# Designing an antibody Fv against OmpA

The target is the cell envelope biogenesis protein OmpA from Enterobacterales, possibly a single domain of it.

Target sequence: MARFSREQIEAQIRDQLVRDGFSADVARSAAMRGAEHYTSRPNASIASSLAIAKTYAKPLKRVRDKPDRPHVPGRRKGAYR

Starting Fv, numbered sequentially along each chain: VH: QVQLQESGPGLVKPSETLSLTCTVSGFINSSSELHWVRQAPGKGLEWLGVIFISGTANYNTPFTSRLTISVDTSKNQFSLKLSSVTAADTAVYYCARFLYFNSAHWGQGTLVTVSS VL: EIVLTQSPDFQSVTPKEKVTITCRASQSVDDNLHWYQQKPDQSPKLLIKHAKTLLSGIPSRFSGSGSGTDFTLTINSLEAEDAATYYCQQSFRGPFTFGQGTKLEIK

Modelled complex:
């Protein structure tokens, strides 16, 4: 099993996270974390590195996906936006 | 070198909204994590939240109902609004920019006092 | 939420002695643990990133160790200018919490 470069792993994780519905900047930031995990550990796999990245990204996707409120007047522009 | 500067009123009345702006002297790129952190007098650092240039934000749990962070890339600024403040919100407020901790730049901080 | 607990809260230390500060995470943060120094009336200063990597310009007497849940900041020969409060922070998963801080004073 060939070791991927940091750049290859980062790109693969980023692209997967974008396919999973994360914004591009969240995916890039998460992929940097996954790539660090991969390059700093000889036994790290792509799968374990992606799991690290998803742990970072998931709370950010959930905040982004918060449903809209039906009420218009008096609604505060929320902390979640 | 990147520099960050907080600006906004130093005194806010209880029940009102605390509003601060952080101006970044360098480029805000798509990898930038734009953070707000506060420190009550004599206390530790408390993380408030983060925003990316896409507008994606994440907030510390106690603040999810009161805190809004926004970004204006055309002005190289990001902002904090904290509603319904009390004396417990008195603190030095710091803005910070991180590039996945490859670099970390903090503003000098601004004291906001919540008082009548 | 990942809670970071530092030990000790406070330590009074003689110059040139070795200082050890610990940070324990309530869940694994892998190596996404960072150490800051804060002197009175100053912004926090990043000393060590990713548990072990010293930032440029930080004296070599500072070192970091650990991974997962247990982390240590070591100052091998304390100098007077090292009197400060030290914080750990995790960037593994939001909210990106800080430890409660460890205040070092010089005897």
């Amino acid at each position: 099993m060939a070791r991927f470069s940091r750049e290859q792993i980062e790109a693969q994780i980023r692209d997967q996270l974008v396919r999973d519905g994360f914004s591009a900047d969240v995916a890039r930031s998460a992929a940097m974390r996954g790539a660090e995990h991969y390059t700093s550990r000889p036994n790290a796999s792509i799968a374990s590195s992606l799991a690290i990245a998803k742990t970072y990204a998931k709370p950010l996707k959930r905040v982004r996906d918060k449903p809209d409120r039906p009420h218009v007047p008096g609604r505060r522009k929320g902390a979640y936006r | 070198q990147v520099q960050l500067q907080e600006s906004g009123p130093g005194l806010v009345k209880p029940s009102e909204t605390l509003s601060l702006t952080c101006t970044v002297s360098g480029f805000i790129n798509s990898s930038s994590e734009l953070h707000w952190v506060r420190q009550a007098p004599g206390k530790g650092l408390e993380w408030l939240g983060v925003i990316f240039i896409s507008g994606t934000a994440n907030y510390n749990t106690p603040f999810t109902s009161r805190l809004t962070i926004s970004v204006d890339t055309s002005k190289n600024q990001f902002s904090l609004k904290l509603s319904s403040v009390t004396a417990a919100d008195t603190a030095v407020y710091y803005c910070a920019r991180f590039l996945y901790f490859n670099s970390a730049h903090w503003g000098q901080g601004t004291l906001v006092t919540v008082s009548s | 939420e990942i809670v970071l607990t530092q030990s000790p809260d406070f330590q009074s230390v003689t110059p040139k002695e070795k200082v050890t500060i610990t940070c324990r995470a309530s869940q694994s943060v892998d190596d996404n643990l960072h150490w800051y120094q804060q002197k009175p009336d100053q912004s926090p200063k990043l000393l060590i990133k990713h548990a072990k990597t010293l930032l440029s310009g930080i004296p070599s007497r500072f070192s970091g160790s650990g991974s997962g849940t247990d982390f240590t900041l070591t100052i091998n020969s304390l100098e007077a200018e090292d009197a400060a409060t030290y914080y750990c922070q995790q960037s593994f998963r939001g909210p990106f919490t800080f430890g409660q801080g460890t205040k070092l004073e010089i005897k």

All structures and changes in binding here are predictions, not measurements.

## The VH loops and CDR-L3

Problem: What happens when the starting design takes VH S31Y, I53F and Y59D together with VL R93Y?

Solution: The variant scores below the start, which remains the reference, the best design so far. Originally, the VH Ile53 backbone hydrogen-bonds to target Asp25 and VL Arg93 rests against target Thr55 and Pro59, while VH Ser31 and Tyr59 make little or no contact. The variant cannot be placed reliably, and no single substitution can be blamed.

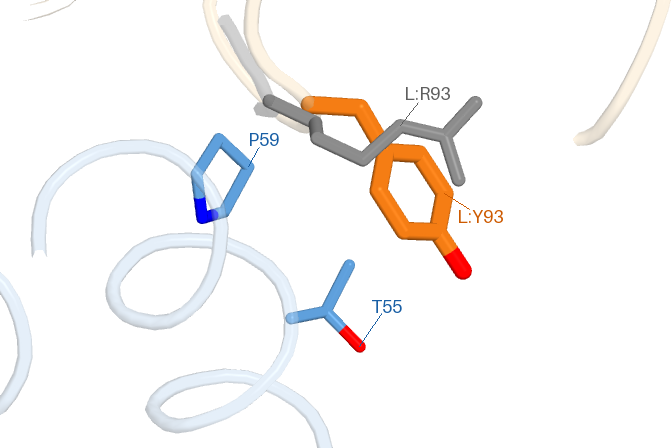
VL R93Y beside target Thr55 and Pro59, with the old side chain gray, the new one orange and target residues blue. Each close-up shows one of several predicted models, with close polar atoms joined by dashes; the text goes by what most predictions agree on, which may be fewer bonds.

Problem: How does VH S54K, in CDR-H2, fare?

Solution: It is predicted to bind more weakly. VH Ser54 hydrogen-bonds to target Asp25 through both backbone and side chain. Lysine might seem a natural partner for aspartate, but the resulting pose is uncertain, perhaps because the site suits a short side chain.

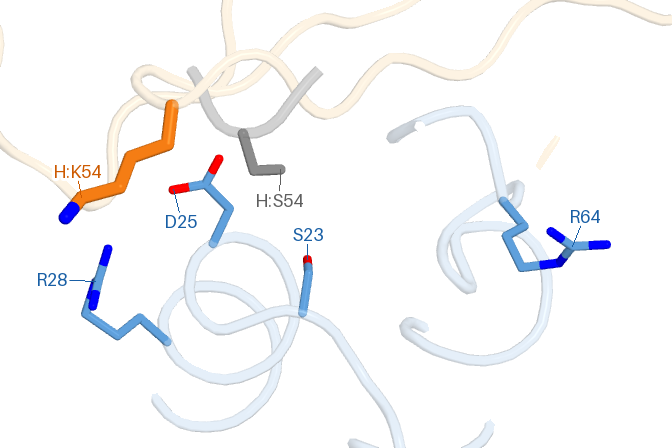
VH S54K with target Ser23, Asp25, Arg28 and Arg64.

Problem: What does VH E33M do in CDR-H1?

Solution: The predicted effect is negative. VH Glu33 forms a salt bridge with target Arg33 and hydrogen bonds with target Ser29 and Tyr56. Methionine lacks the carboxylate for these, which may be why no dependable pose emerges.

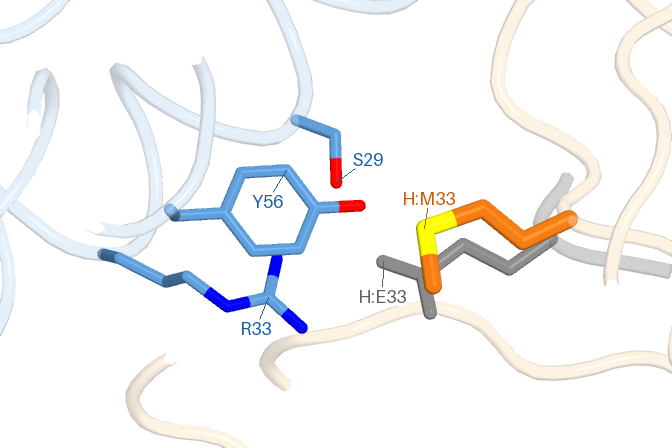
VH E33M laid onto the earlier pose, with target Ser29, Arg33 and Tyr56.

## Around target Arg33

Problem: What follows from VL N32F, in CDR-L1?

Solution: The variant is predicted to bind far more tightly and becomes the reference. VL Asn32 only grazes target Arg33, whereas phenylalanine lies against target Arg33, Glu36 and Ile52. Even charged side chains have nonpolar stretches, which the ring probably covers. As the pose shifts, VH Ser54 and VL Asp31 gain hydrogen bonds to target Ser23 and Ser40 respectively, and VL His50 meets target Glu36.

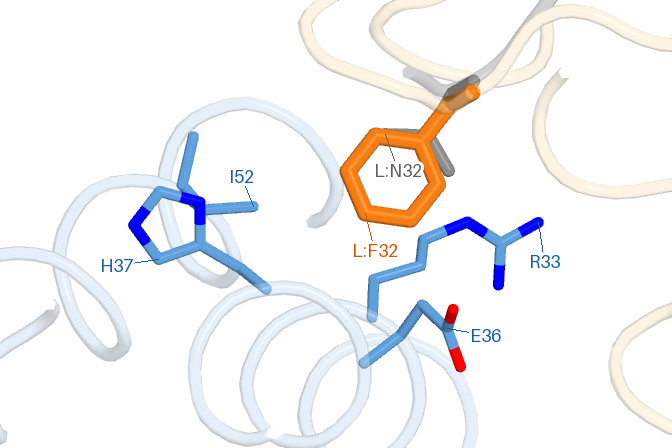
VL N32F with target Arg33, Glu36, His37 and Ile52.

Problem: How does VH E33Q compare with this reference?

Solution: It scores far below, and its placement is uncertain. Glutamine keeps glutamate's shape and can hydrogen-bond, but cannot form the salt bridge to target Arg33. Together with the methionine result, this suggests that the charge matters.

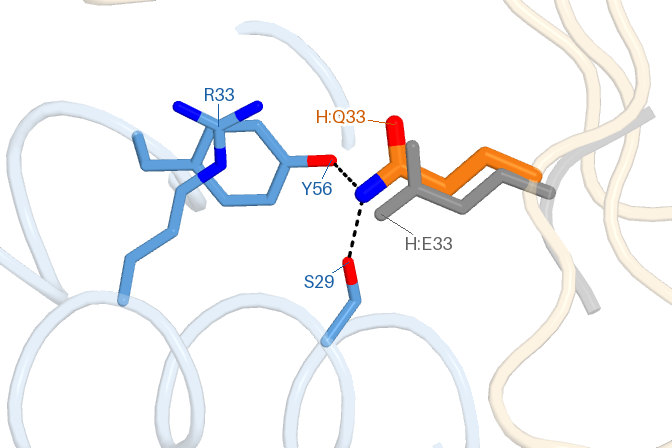
VH E33Q with target Ser29, Arg33 and Tyr56.

## Along CDR-H2

Problem: What is the effect of VH N58I?

Solution: It comes out behind in the prediction. VH Asn58 rests on target Leu60, and isoleucine, in a shifted pose, reaches target Pro59 too. The added contact does not explain the decline.

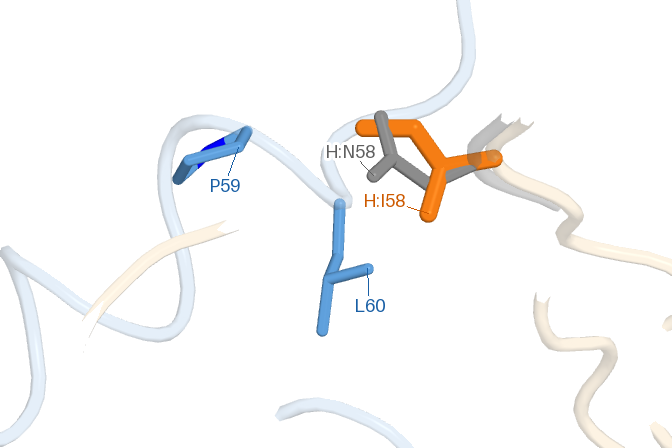
VH N58I with target Pro59 and Leu60.

Problem: Where does VH I53M rank?

Solution: It scores far below the reference. The backbone hydrogen bond from VH Ile53 to target Asp25 fades to a glancing contact, the pose shifts, and VH Ser54 loses its bond to target Ser23. An unbranched, flexible side chain may support this loop less well.

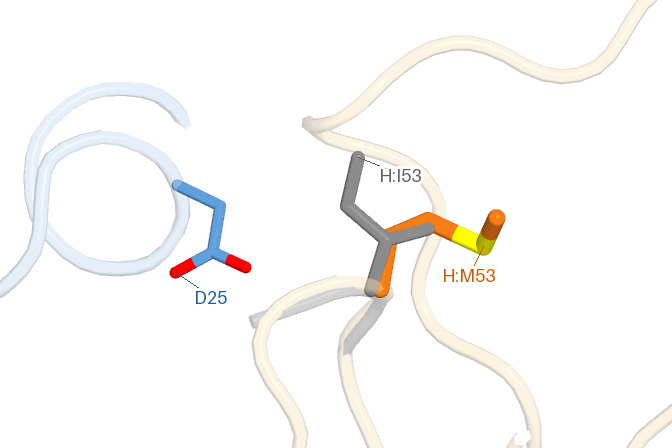
VH I53M with target Asp25, the old binder laid onto the new pose.

Problem: What about VH S54Y, next door?

Solution: Predicted binding is much weaker. Tyrosine keeps the backbone bond to target Asp25 and leans on Asp25 and Arg28, but gives up serine's side-chain bonds to target Ser23 and Asp25. VH Thr56 takes over those partners, and the VH Ser30 backbone bonds to target Arg28. However, VH Phe52 and Thr56 leave target Val26, and VH Ile53 loses its backbone bond. The bulky ring seems to unsettle its neighbours.

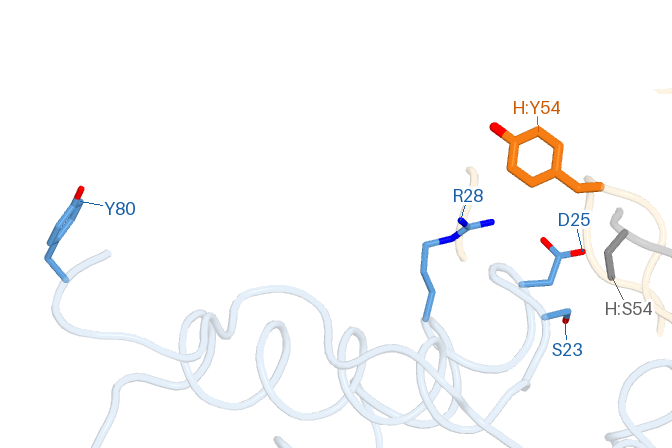
VH S54Y with target Ser23, Asp25, Arg28 and Tyr80.

## The VL loops near target Ile52

Problem: What happens with VL F32H?

Solution: The predicted effect is strongly negative. Histidine keeps contact with target Arg33 but not Glu36 or Ile52, suggesting that a smaller, more polar ring covers this patch poorly. VL Asp31 also ends up near the like-charged target Glu36, and VL Ser67 loses a hydrogen bond to target Arg41.

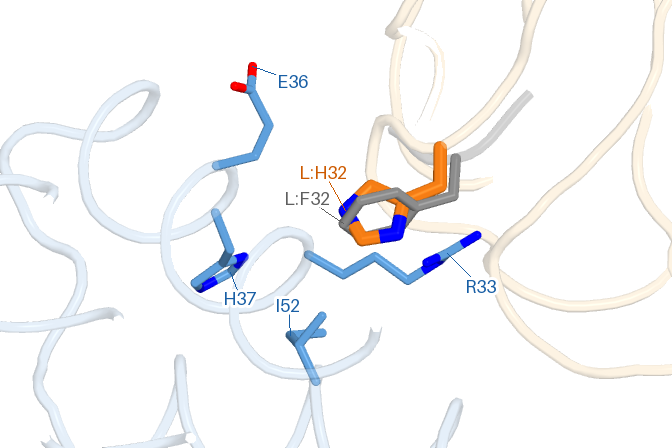
VL F32H with target Arg33, Glu36, His37 and Ile52.

Problem: How does VL F92L, in CDR-L3, fare?

Solution: It scores above the reference and is carried forward. VL Phe92 touches target Ile52 and Thr55, while leucine keeps only Thr55. The pose shifts, and VH Phe52 leaves target Ser29. These losses offer no clear reason for the gain.

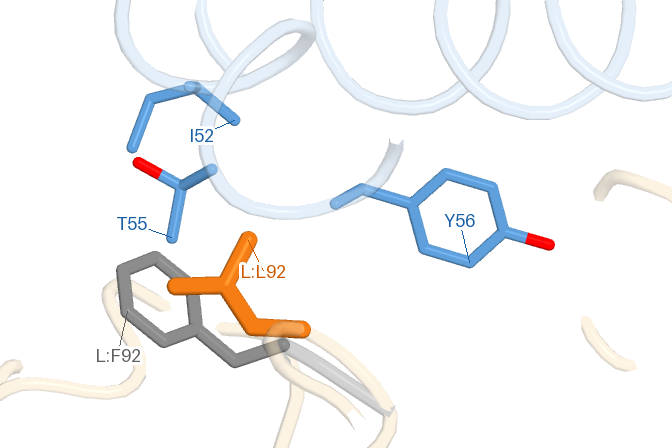
VL F92L with target Ile52, Thr55 and Tyr56.

## Across the VH and VL loops

Problem: What results from combining VH F101P with VL D31N, S91D and G94A?

Solution: This step comes out ahead in the prediction, and all four substitutions enter the reference. VL Asp91 keeps serine's backbone bond to target Arg33 and adds a salt bridge. VL Ala94 settles against target Pro59, which glycine hardly reaches, and VH Ser31 gains a hydrogen bond to target Arg28.

In exchange, VH Pro101 loses most of phenylalanine's contact with target Arg6 and Met32. VL Asn31 gives up a hydrogen bond to target Ser40 and a salt bridge to target Arg41, which also loses its bond to VL Ser67. No one substitution can take the credit.

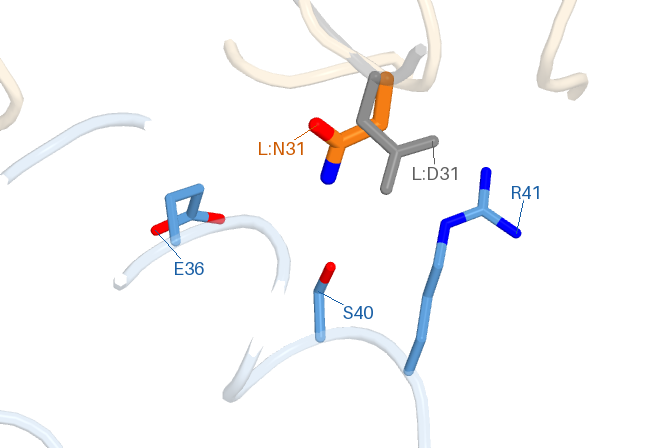
VL D31N with target Glu36, Ser40 and Arg41.

Problem: What do VH S54E and N58M do alongside VL D30H and A94Y?

Solution: The variant is predicted to bind far more weakly. It adopts a different pose, in which VH position 54 moves from target Ser23 and Asp25 to Arg41, and VH position 58 from target Pro59 and Leu60 to Ser40 and Arg41. VL position 30 trades target His37, Arg41 and Ile52 for Met32, and VL position 94 trades target Pro59 for Arg33 and Glu36. The combination apparently no longer suits the earlier arrangement.

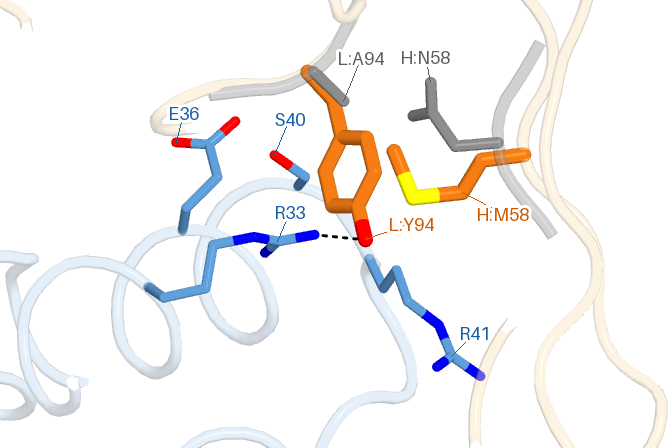
VL A94Y and VH N58M with target Arg33, Glu36, Ser40 and Arg41, the old binder laid onto the new pose.

Problem: Where does a step with VH T56V and P101F plus VL D91S and R93N land?

Solution: It scores about level, so the reference stays. VH Val56 adds target Val63 to threonine's contacts with Val26 and Leu60, and VH Phe101 only brushes target Arg33. VL Ser91 loses the salt bridge to that arginine, while VL Asn93 keeps contact with target Thr55. The effects may be small or may cancel.

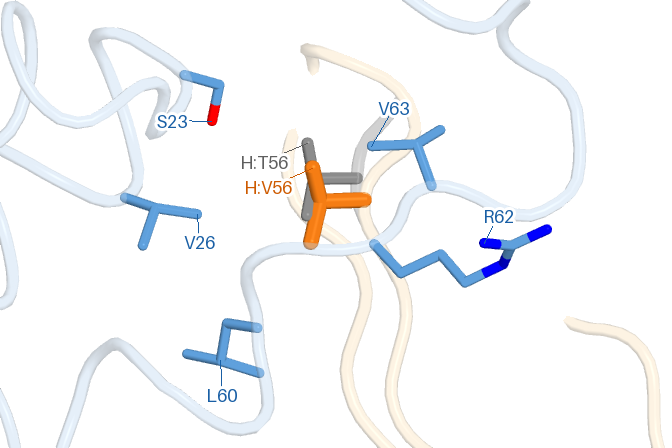
VH T56V with target Ser23, Val26, Leu60, Arg62 and Val63.

Problem: What does adding a hydroxyl through VH F52Y do?

Solution: Predicted binding is about unchanged, and the substitution is not kept. Either ring lies against target Asp25, Val26 and Leu60. Tyrosine gains a hydrogen bond to target Tyr56 as VH Glu33 loses its own, plausibly an even trade.

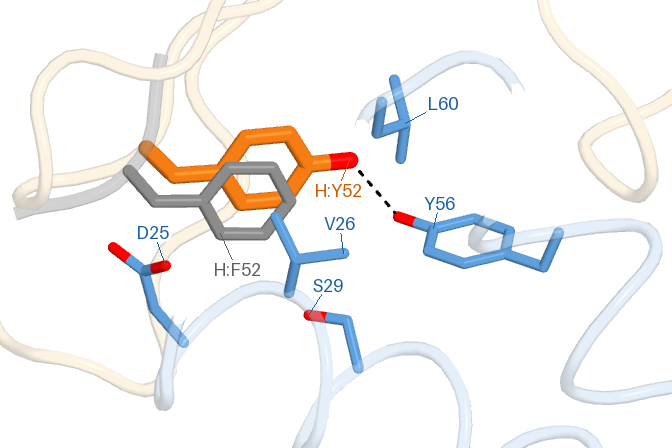
VH F52Y with target Asp25, Val26, Ser29, Tyr56 and Leu60.

Problem: How do VH E33D and Y100Q fare with VL D30N and H50T?

Solution: They come out far behind in the prediction. VH Asp33 keeps its charge but loses glutamate's bonds, probably for lack of reach, and VH Gln100 loses tyrosine's contact with target Met32 and Arg33, though VH Leu99 now meets both. VL Asn30 drops the salt bridge to target Arg41, and VL Thr50 the hydrogen bond to target Glu36. The separate costs are unknown.

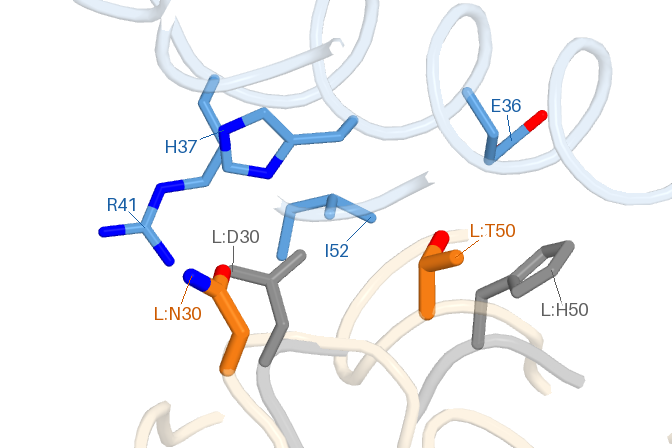
VL D30N and H50T with target Glu36, His37, Arg41 and Ile52.

Problem: What happens when VL D30G removes a side chain?

Solution: The predicted effect is roughly neutral, and the reference stands. Glycine loses the hydrogen bond to target His37, the salt bridge to Arg41 and the contact with Ile52, while VL His50 loses its bond to target Glu36. Polar contacts must compete with water, so these may bring little net benefit.

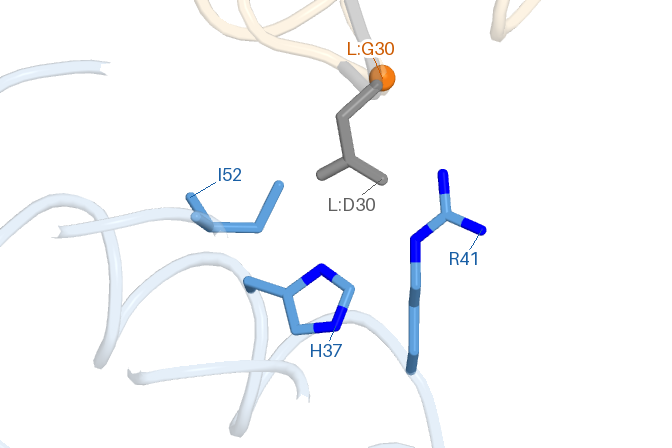
VL D30G with target His37, Arg41 and Ile52.

Problem: How does VH I53L compare?

Solution: It scores about the same and is not adopted. The backbone bond to target Asp25 goes, as do the links from VH Ser31, Ser54 and Thr56 to target Arg28, Ser23 and Leu60 respectively. Methionine has similar losses yet fares far worse against an earlier reference, so contacts alone do not explain the difference.

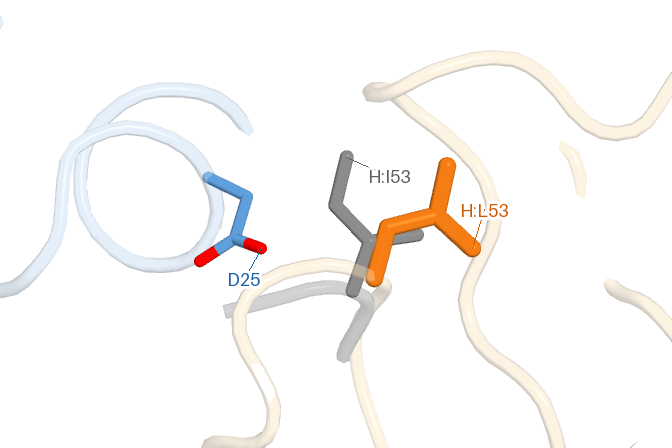
VH I53L with target Asp25.

## The whole interface

The best design carries VH F101P and VL D31N, N32F, S91D, F92L and G94A. It scores far above the start, with a confidently modelled interface.

Its sequence: VH: QVQLQESGPGLVKPSETLSLTCTVSGFINSSSELHWVRQAPGKGLEWLGVIFISGTANYNTPFTSRLTISVDTSKNQFSLKLSSVTAADTAVYYCARFLYPNSAHWGQGTLVTVSS VL: EIVLTQSPDFQSVTPKEKVTITCRASQSVDNFLHWYQQKPDQSPKLLIKHAKTLLSGIPSRFSGSGSGTDFTLTINSLEAEDAATYYCQQDLRAPFTFGQGTKLEIK

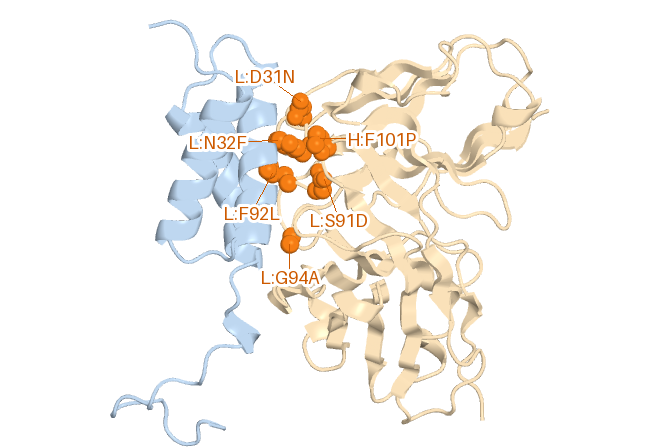
The final complex, with the target pale blue, the binder pale orange and side chains that differ from the start as orange spheres.

The predictions favor surrounding target Arg33 with a nonpolar ring, VL Phe32, and a long acidic side chain, VH Glu33. Near target Asp25, they favor a small hydrogen-bonding serine at VH position 54 and branched isoleucine or leucine at VH position 53, while VH position 52 accepts phenylalanine or tyrosine. Leucine is preferred to phenylalanine at VL position 92. VL Asp91, VL Ala94 and VH Tyr100 have support only from combined substitutions, and VL Asp30 appears dispensable despite its contacts.

The predictions argue against neutral residues at VH position 33, long or bulky ones at VH position 54, methionine at VH position 53, isoleucine at VH position 58, and smaller polar side chains at VL position 32.